Q: The target is a Cyclophilin TM1367-like domain-containing protein from Alphaproteobacteria.

Target sequence: MKKYWISIDTLDFEITLRNTETAKKITQNLPLKGECQKWGKEFYFYTHLKIPLEETAKQVISFGEIAYWPAGDAIAIGYGKTPLSVRNEIRLADKCNIWAETKFDLNKLEGLLNPKIIMINNRQHNEN

Starting binder sequence: MKKKKEKEKIMPDFFFRLIFNLAALLKIMSGTDGSDYTPEEREEVIKNILDDMYEDLMEFLKQQ

In silico complex, binder last:
């Protein structure tokens, strides 16, 4: 059984893939890493992947959903309000492909101070 | 020779975020964003985007 992980600096959390073309393309190109960017309660990083918008893409996501932004070639982890959010929604900059989800309490990302690196891998980064 | 002197290829993160936020702002103002914001919500979002852009600008200016 393959397991997949996102690390943001010192925090690792397991993700579960959805059965989507985006998930396949991302996992075929692991490991991925990039400089952590912040936009409201969202961390993201740019990739070199080119993955088209999927019919199921959405802009307002559920807590725990992990996204890929086709227009910016970025992977996004939204965990709360962004500048586009109203009420308590998690609203991304644009429609994004949802390719994974996590049961990890993403509110713990608020404890990170100026995180620098996001990585995605099929191995836990901080194991051992 | 040019490996270490690529002046015009590097766009600072500030400028990239500025372009990102400006595009979002223009979509919201033009009504082409596909949202169902009330007038009050739309005004709130515009202010939030402008505040984010202002903070980025001020931080950029401090680093000069």
């Amino acid at each position: 059984m393959k397991k997949y992980w996102i690390s943001i600096d010192t925090l690792d959390f397991e993700i579960t893939l959805r059965n989507t073309e985006t998930a396949k393309k991302i996992t075929q190109n692991l490991p991925l890493k990039g400089e952590c960017q912040k936009w409201g309660k969202e961390f993201y990083f740019y990739t070199h992947l080119k993955i088209p918008l999927e019919e199921t893409a959405k802009q307002v996501i559920s807590f725990g959903e992990i996204a890929y932004w086709p227009a910016g070639d970025a992977i996004a982890i939204g965990y709360g309000k962004t500048p586009l959010s109203v009420r308590n929604e998690i609203r991304l900059a644009d429609k994004c492909n949802i390719w994974a989800e996590t049961k990890f309490d993403l509110n713990k990302l608020e404890g990170l101070l100026n995180p620098k690196i996001i990585m995605i891998n099929n191995r836990q980064h901080n194991e051992n | 020779m040019k490996k270490k002197k690529e002046k015009e290829k590097i766009m600072p993160d500030f400028f990239f975020r500025l372009i990102f936020n400006l595009a979002a702002l223009l979509k919201i103002m033009s009504g082409t964003d596909g949202s169902d914001y009330t007038p009050e919500e739309r005004e709130e979002v515009i202010k939030n985007i402008l505040d984010d852009m202002y903070e980025d600008l001020m931080e950029f200016l401090k680093q000069q």

A: Nothing here is measured: all structures and all effects on binding are computed predictions.

Q: What happens when the binder takes V45Y and I49Y?

A: Predicted affinity is far lower, and the starting design stays. Val45 and Ile49, on the binder's second helix, both rest against target Leu84. With tyrosines there, the binder has no reliable placement, perhaps because the rings crowd this loop.

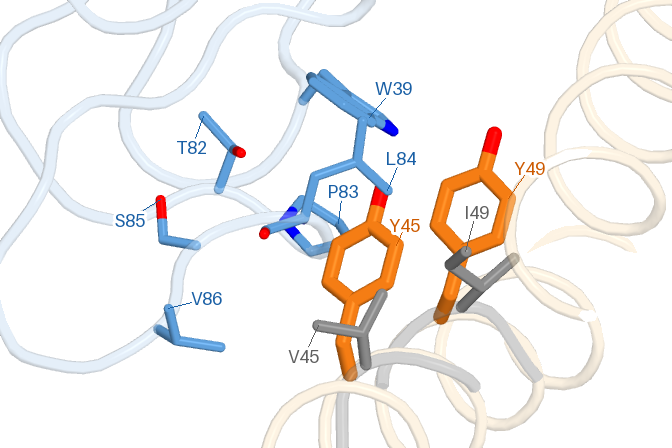
V45Y and I49Y are overlaid on the earlier pose near target Pro83 and Leu84, with old side chains gray, new ones orange and target residues blue. The close-ups each come from a single predicted structure, whose polar contacts are dashed; only those that persist from model to model count as bonds in the text.

Q: What about A24V with D52E?

A: The modelled interface improves greatly, making this the best design so far. On the binder's first helix, Ala24 has no stable contact, whereas Val24 reaches target Trp39 and Leu84, plausibly filling a hydrophobic gap. Binder Glu52 lies against target Pro83 as aspartate did, while binder Ile49 loosens from Leu84. The credit cannot be divided between the mutations.

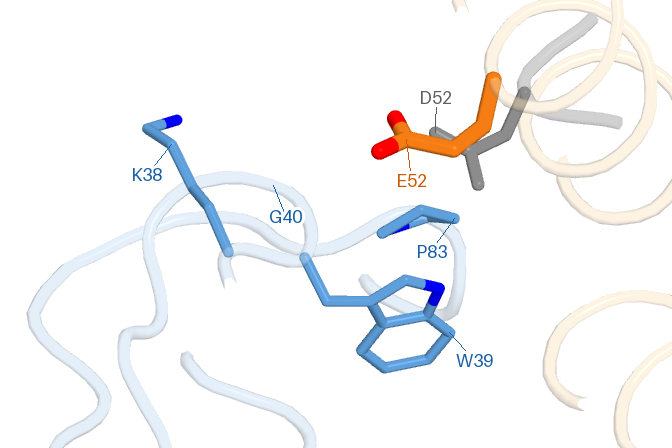
D52E is shown with target Lys38, Trp39, Gly40 and Pro83.

Q: Building on that, how does G34V fare?

A: It underperforms in silico and is dropped. Neither residue at this position in the binder's loop holds a contact with the target. Contacts don't explain the loss, though valine may restrict a backbone that glycine leaves flexible.

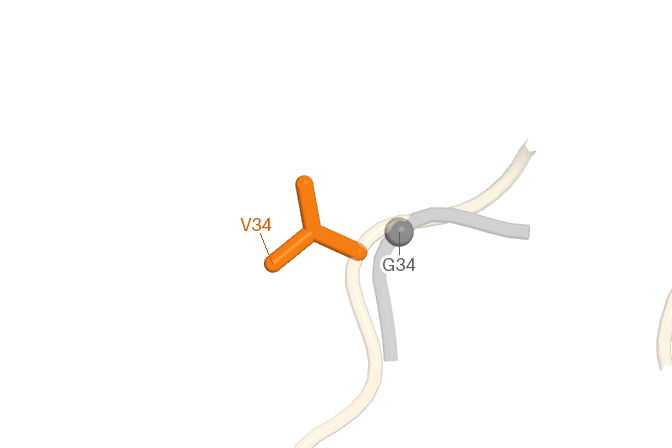
G34V is shown, with no target residue close enough to draw.

Q: And I46M?

A: It is predicted to be harmless but no help, so Ile46 stays. Neither hydrophobic side chain engages the target from this spot on the binder's second helix.

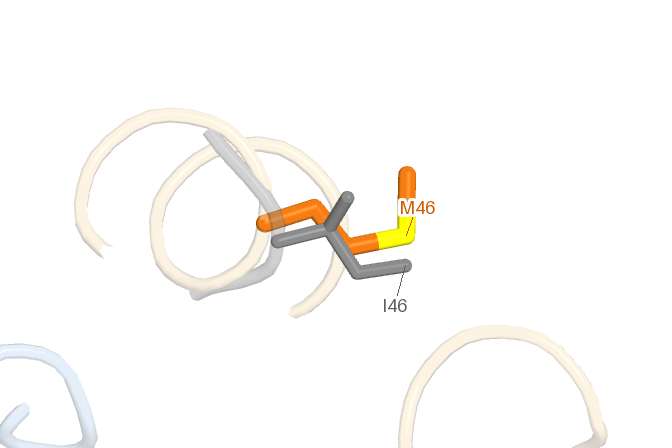
I46M appears without target residues, as none is near enough.

Q: What comes of S35P and Y37F together?

A: Predicted affinity is about the same, and neither is kept. In the binder's loop, Ser35 grazes target Arg91, while proline makes no lasting contact. Phe37 still lies against target Val86 and Arg91 but lacks the hydroxyl with which tyrosine hydrogen bonds to Arg91 and the target's Leu84 backbone. Binder Asp33 gains a hydrogen bond to target Gln59 and a salt bridge to Arg91, which may compensate.

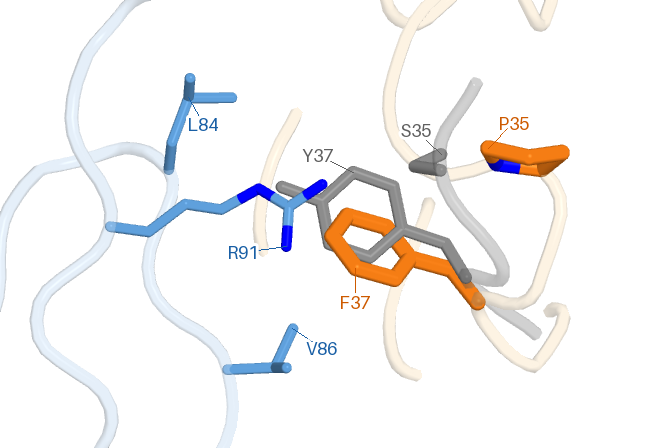
Y37F and S35P are shown with target Leu84, Val86 and Arg91.

Q: How does I49K do?

A: This candidate is expected to be a much weaker binder and is discarded. Binder Ile49 only brushes target Pro83 and Leu84, yet lysine leaves the complex without a dependable pose. A charge may be costly beside these nonpolar residues, or may disturb the binder's own packing.

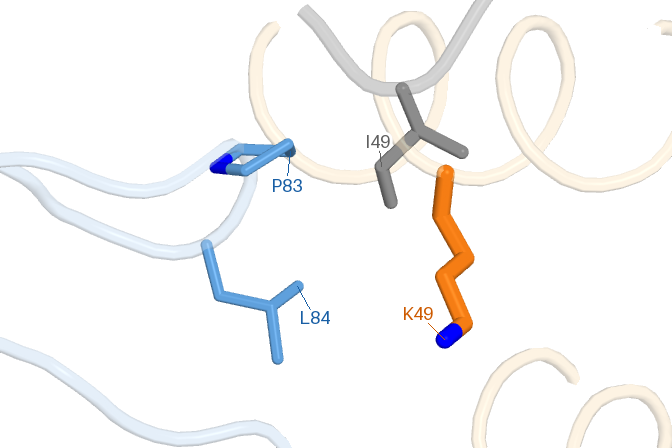
I49K is shown beside target Pro83 and Leu84.

Q: What do Y37L and E41Q do?

A: The modelled interface deteriorates sharply, so both are rejected. Binder Leu37 keeps contact with target Val86 but loses tyrosine's hydrogen bonds and its packing against target Arg91. On the second helix, Gln41 touches Val86 as glutamate did, and Ile49 settles against target Pro83. Losing the ring is a plausible cause, though removing the charge at 41 may contribute.

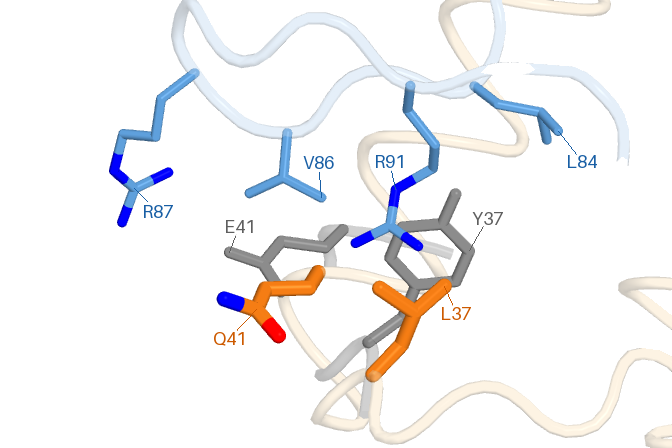
Y37L and E41Q are shown with target Leu84, Val86, Arg87 and Arg91.

Q: What is the effect of E52S?

A: It is predicted to be harmful, and glutamate stays. Binder Glu52 rests on target Pro83, whereas serine, probably too short, only skims Pro83 and Trp39. Binder Val24 also loses Trp39, and binder Lys27 loses its salt bridge to target Asp94.

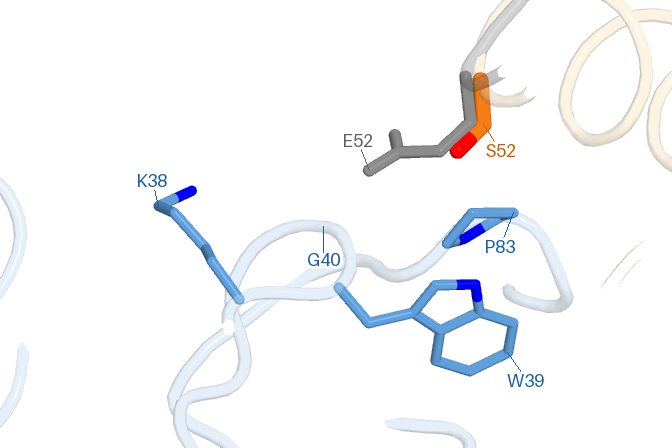
E52S is shown with target Trp39 and Pro83.

Q: How about V24F with E52A?

A: The pair underperforms in silico and is set aside. Binder Phe24 adds target Ala93 to valine's partners, Trp39 and Leu84. However, binder Ala52 scarcely reaches target Pro83, and the salt bridge from binder Lys27 to target Asp94 disappears. Either an oversized ring or the shortened side chain could be responsible.

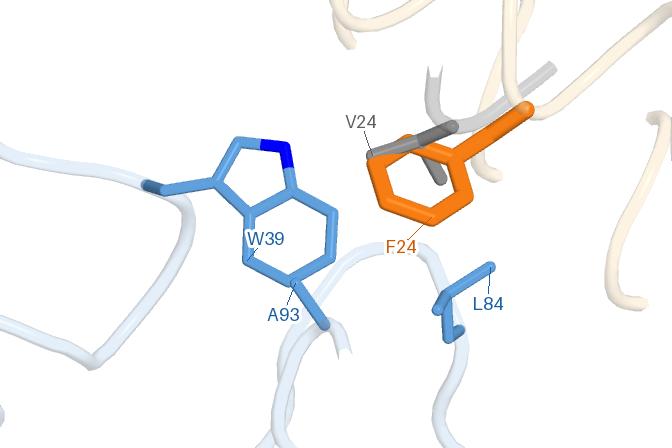
V24F is shown with target Trp39, Leu84 and Ala93.

Q: What if the charge is reversed with E52R?

A: Predicted affinity is lower, so Glu52 remains. The binder's arginine gives up the contact with target Pro83 and finds no steady replacement, suggesting that length alone is insufficient here.

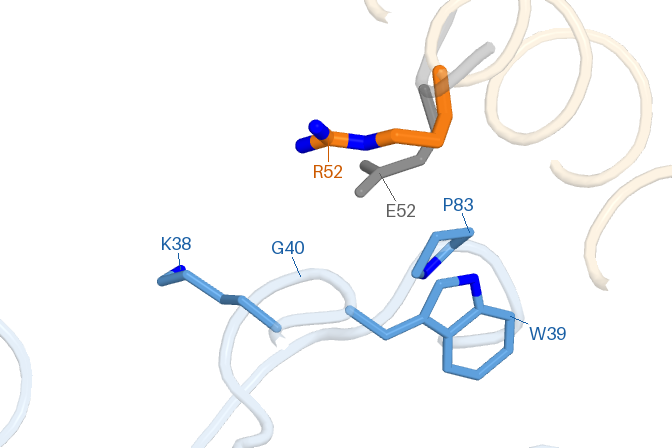
E52R is shown near target Lys38, Trp39 and Pro83.

Q: And N21Q with E52D?

A: A weaker binder is expected, and neither is adopted. Asn21, on the binder's first helix, hydrogen bonds to target Trp39, but the longer glutamine merely grazes it. Binder Asp52 still meets target Pro83, while binder Val24 slips off Trp39. A looser hold on the tryptophan may explain the loss, though neither mutation is isolated.

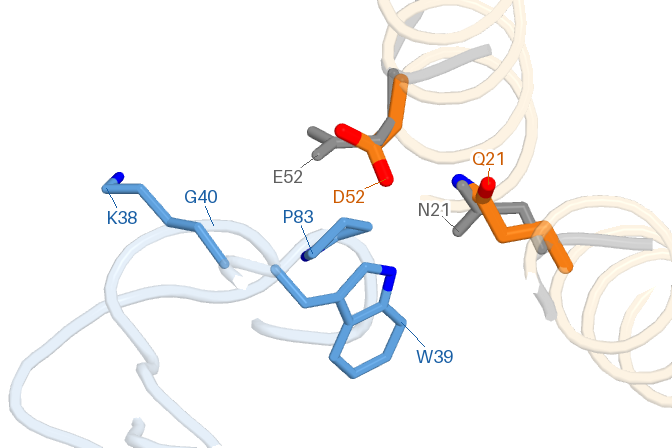
E52D and N21Q are shown with target Trp39 and Pro83.

Q: What follows from F16H and D33I?

A: This candidate outperforms the best design so far in silico and replaces it. Neither old residue has a stable target contact in the preceding design. His16, on the binder's first helix, hydrogen bonds to target Gln37 and Tyr46 and nestles against them and Tyr44, its polar ring seemingly suited to these polar and aromatic strand residues. Ile33 in the binder's loop adds hydrophobic contact with target Leu84.

Elsewhere, binder Phe20 gains target Tyr44, binder Ile49 takes over from Asn48 against target Pro83, and binder Asp13 is no longer near the like charge of target Glu35. Either mutation, or both, could supply the gain.

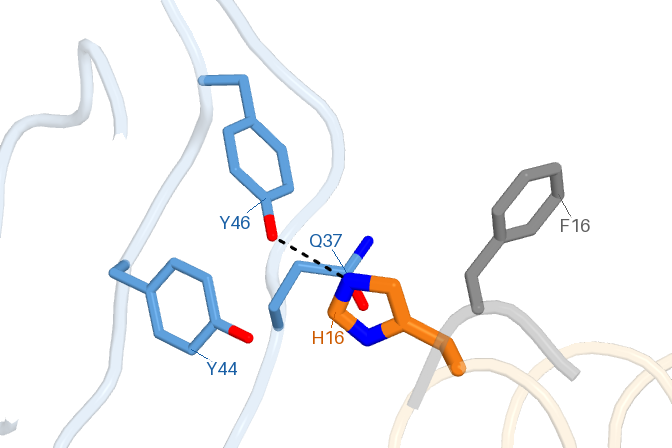
F16H is shown with target Gln37, Tyr44 and Tyr46.

Q: From there, what does I28V do?

A: It is predicted to be helpful and is carried forward. On the binder's first helix, Ile28 presses against target Leu84, which valine only brushes. Binder Arg17 gains a hydrogen bond to the backbone of target Lys38, although Lys27 loses its salt bridge to target Asp94 and Asp13 again nears target Glu35. The smaller residue may let the helix sit better, but these mixed changes leave the reason uncertain.

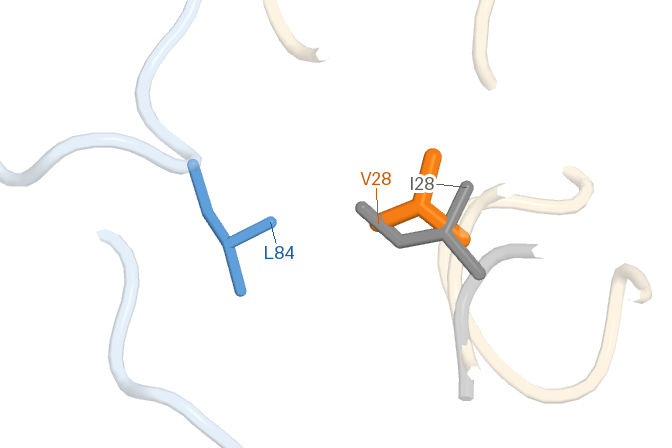
I28V is shown beside target Leu84.

Q: What about Y37F alone?

A: The modelled interface deteriorates, so tyrosine stays. The binder's ring still contacts target Val86 and Arg91, but its hydrogen bond to the Leu84 backbone is gone. Binder Arg17 also loses its bond to target Lys38, while Asp13 leaves target Glu35. The hydroxyl seems useful in this setting, where position 33 no longer has an aspartate to compensate.

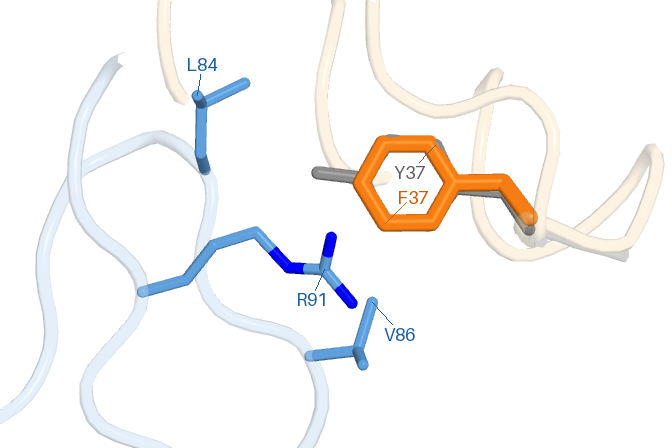
Y37F is shown with target Leu84, Val86 and Arg91.

Q: Does M58K matter?

A: Predicted affinity is essentially unchanged, and Met58 is retained. Neither residue engages the target from this late position on the binder's second helix, which probably explains the tolerance for charge.

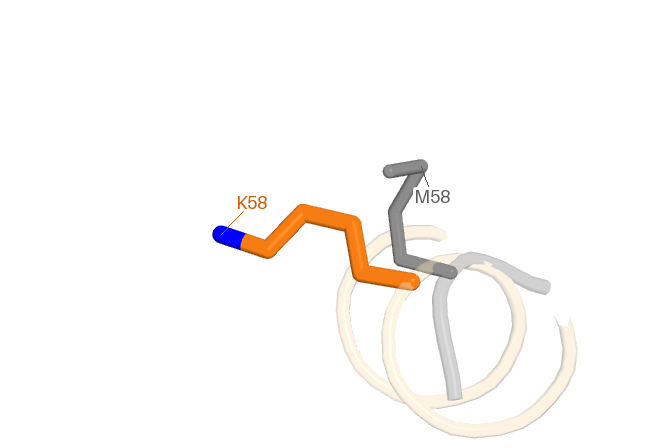
M58K is shown, with no target residue in drawing range.

Q: And its neighbour, L57Y?

A: The mutation is neutral in silico and is not kept. Neither leucine nor tyrosine has a steady target contact. Binder Phe20 loses target Tyr44 and binder Asp13 moves away from target Glu35, with no evident net effect.

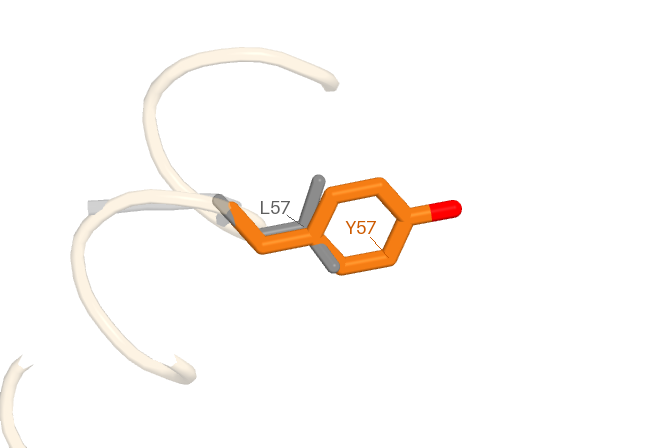
L57Y is shown, with the target too distant to draw.

Q: What happens when G34V and Y37F are combined?

A: The candidate is expected to bind about as well as the best design so far, which stands. Binder Phe37 keeps its packing but again lacks the bond to target Leu84. Binder Arg17 and Asp36 lose their links to target Lys38 and Arg91 respectively, and Asp13 leaves target Glu35. Unlike glycine, though, binder Val34 leans on Arg91. Since Y37F alone is predicted to harm this same design, valine appears to offset that cost.

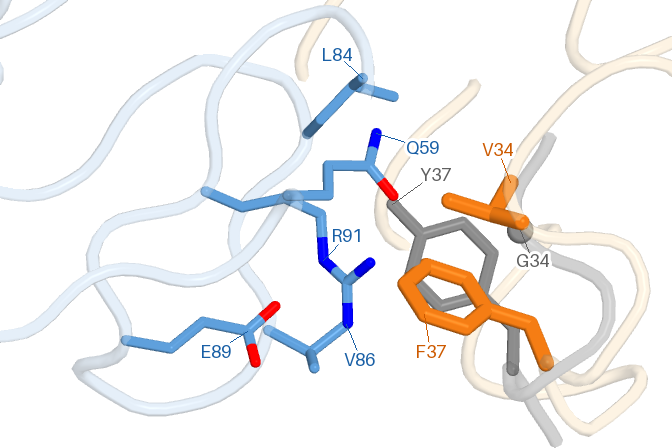
Y37F and G34V are shown with target Leu84, Val86 and Arg91.

Q: How does V24L turn out?

A: Predicted affinity is lower, and valine stays. Binder Leu24 touches the same target residues, Trp39 and Leu84, and binder Glu52 gains Trp39. But binder His16 loses its hydrogen bond and packing with target Gln37, and its contact with Tyr44. The extra bulk may shift the first helix.

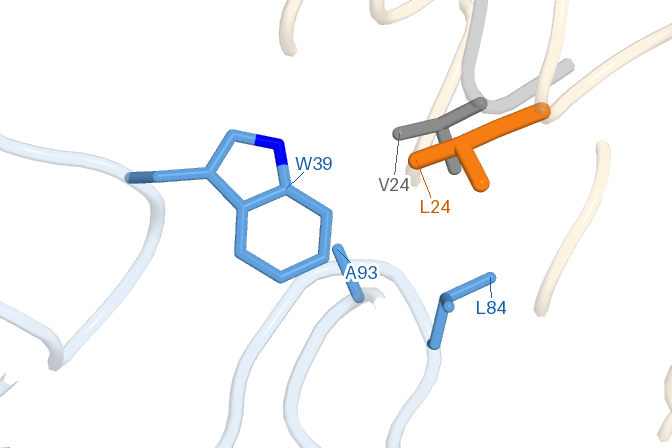
V24L is shown with target Trp39, Leu84 and Ala93.

Q: What about Y37H with V45T?

A: They underperform badly in silico and are dropped. Binder His37 still lies against target Val86 and Arg91 and hydrogen bonds to Arg91, but loses the bond to the Leu84 backbone. Binder Thr45 keeps valine's contact with target Leu84 while bringing a hydroxyl to a hydrophobic surface. Either change could be costly.

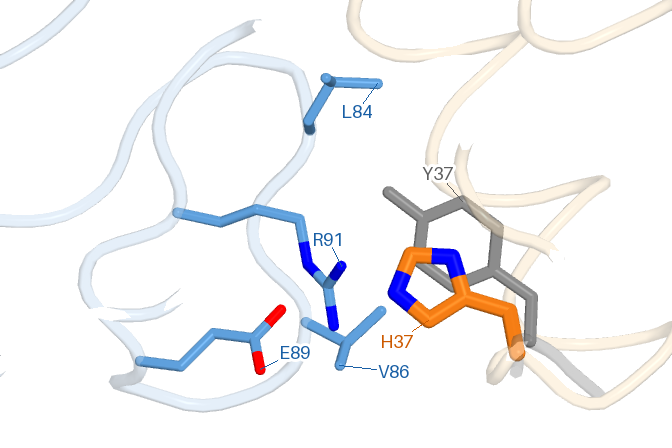
Y37H is shown with target Leu84, Val86, Glu89 and Arg91.

Q: Which design is best overall?

A: The one carrying F16H, A24V, I28V, D33I and D52E. It is expected to be a far stronger binder than the start, and its interface is predicted with confidence.

Final binder sequence: MKKKKEKEKIMPDFFHRLIFNLAVLLKVMSGTIGSDYTPEEREEVIKNILDEMYEDLMEFLKQQ

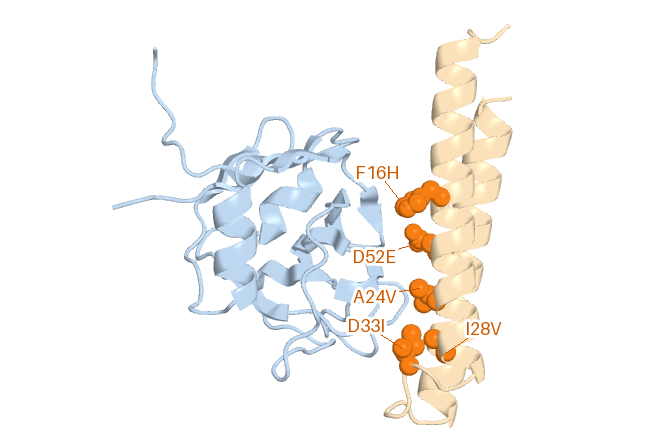
The whole final complex shows the target in pale blue, the binder in pale orange and the side chains changed from the start as orange spheres.

Q: What does this target want from a binder?

A: Along the target's strands, the predictions favor a polar ring, binder His16, against Gln37, Tyr44 and Tyr46, and an aromatic Phe20 against Trp39, Tyr44, Trp69 and Ala93, though position 20 is never varied. Binder Asn21 and Arg17 add hydrogen bonds to target Trp39 and the Lys38 backbone.

Around target Pro83 and Leu84, they favor modest hydrophobic side chains: binder Val24, Val28, Ile33, Val45 and Ile49. Binder Tyr37 suits this loop, with a ring for Val86 and Arg91 and a hydroxyl for the Leu84 backbone, while binder Asp36 and Glu41 pair with target Arg91 and Arg87. Glutamate is preferred to serine or arginine at binder position 52, despite having no steady contact in the final model.

The predictions argue against residues larger than valine at binder position 24, lysine at 49, paired tyrosines at 45 and 49, and replacing Tyr37 without compensation. Support for individual residues is weaker wherever they change only in pairs.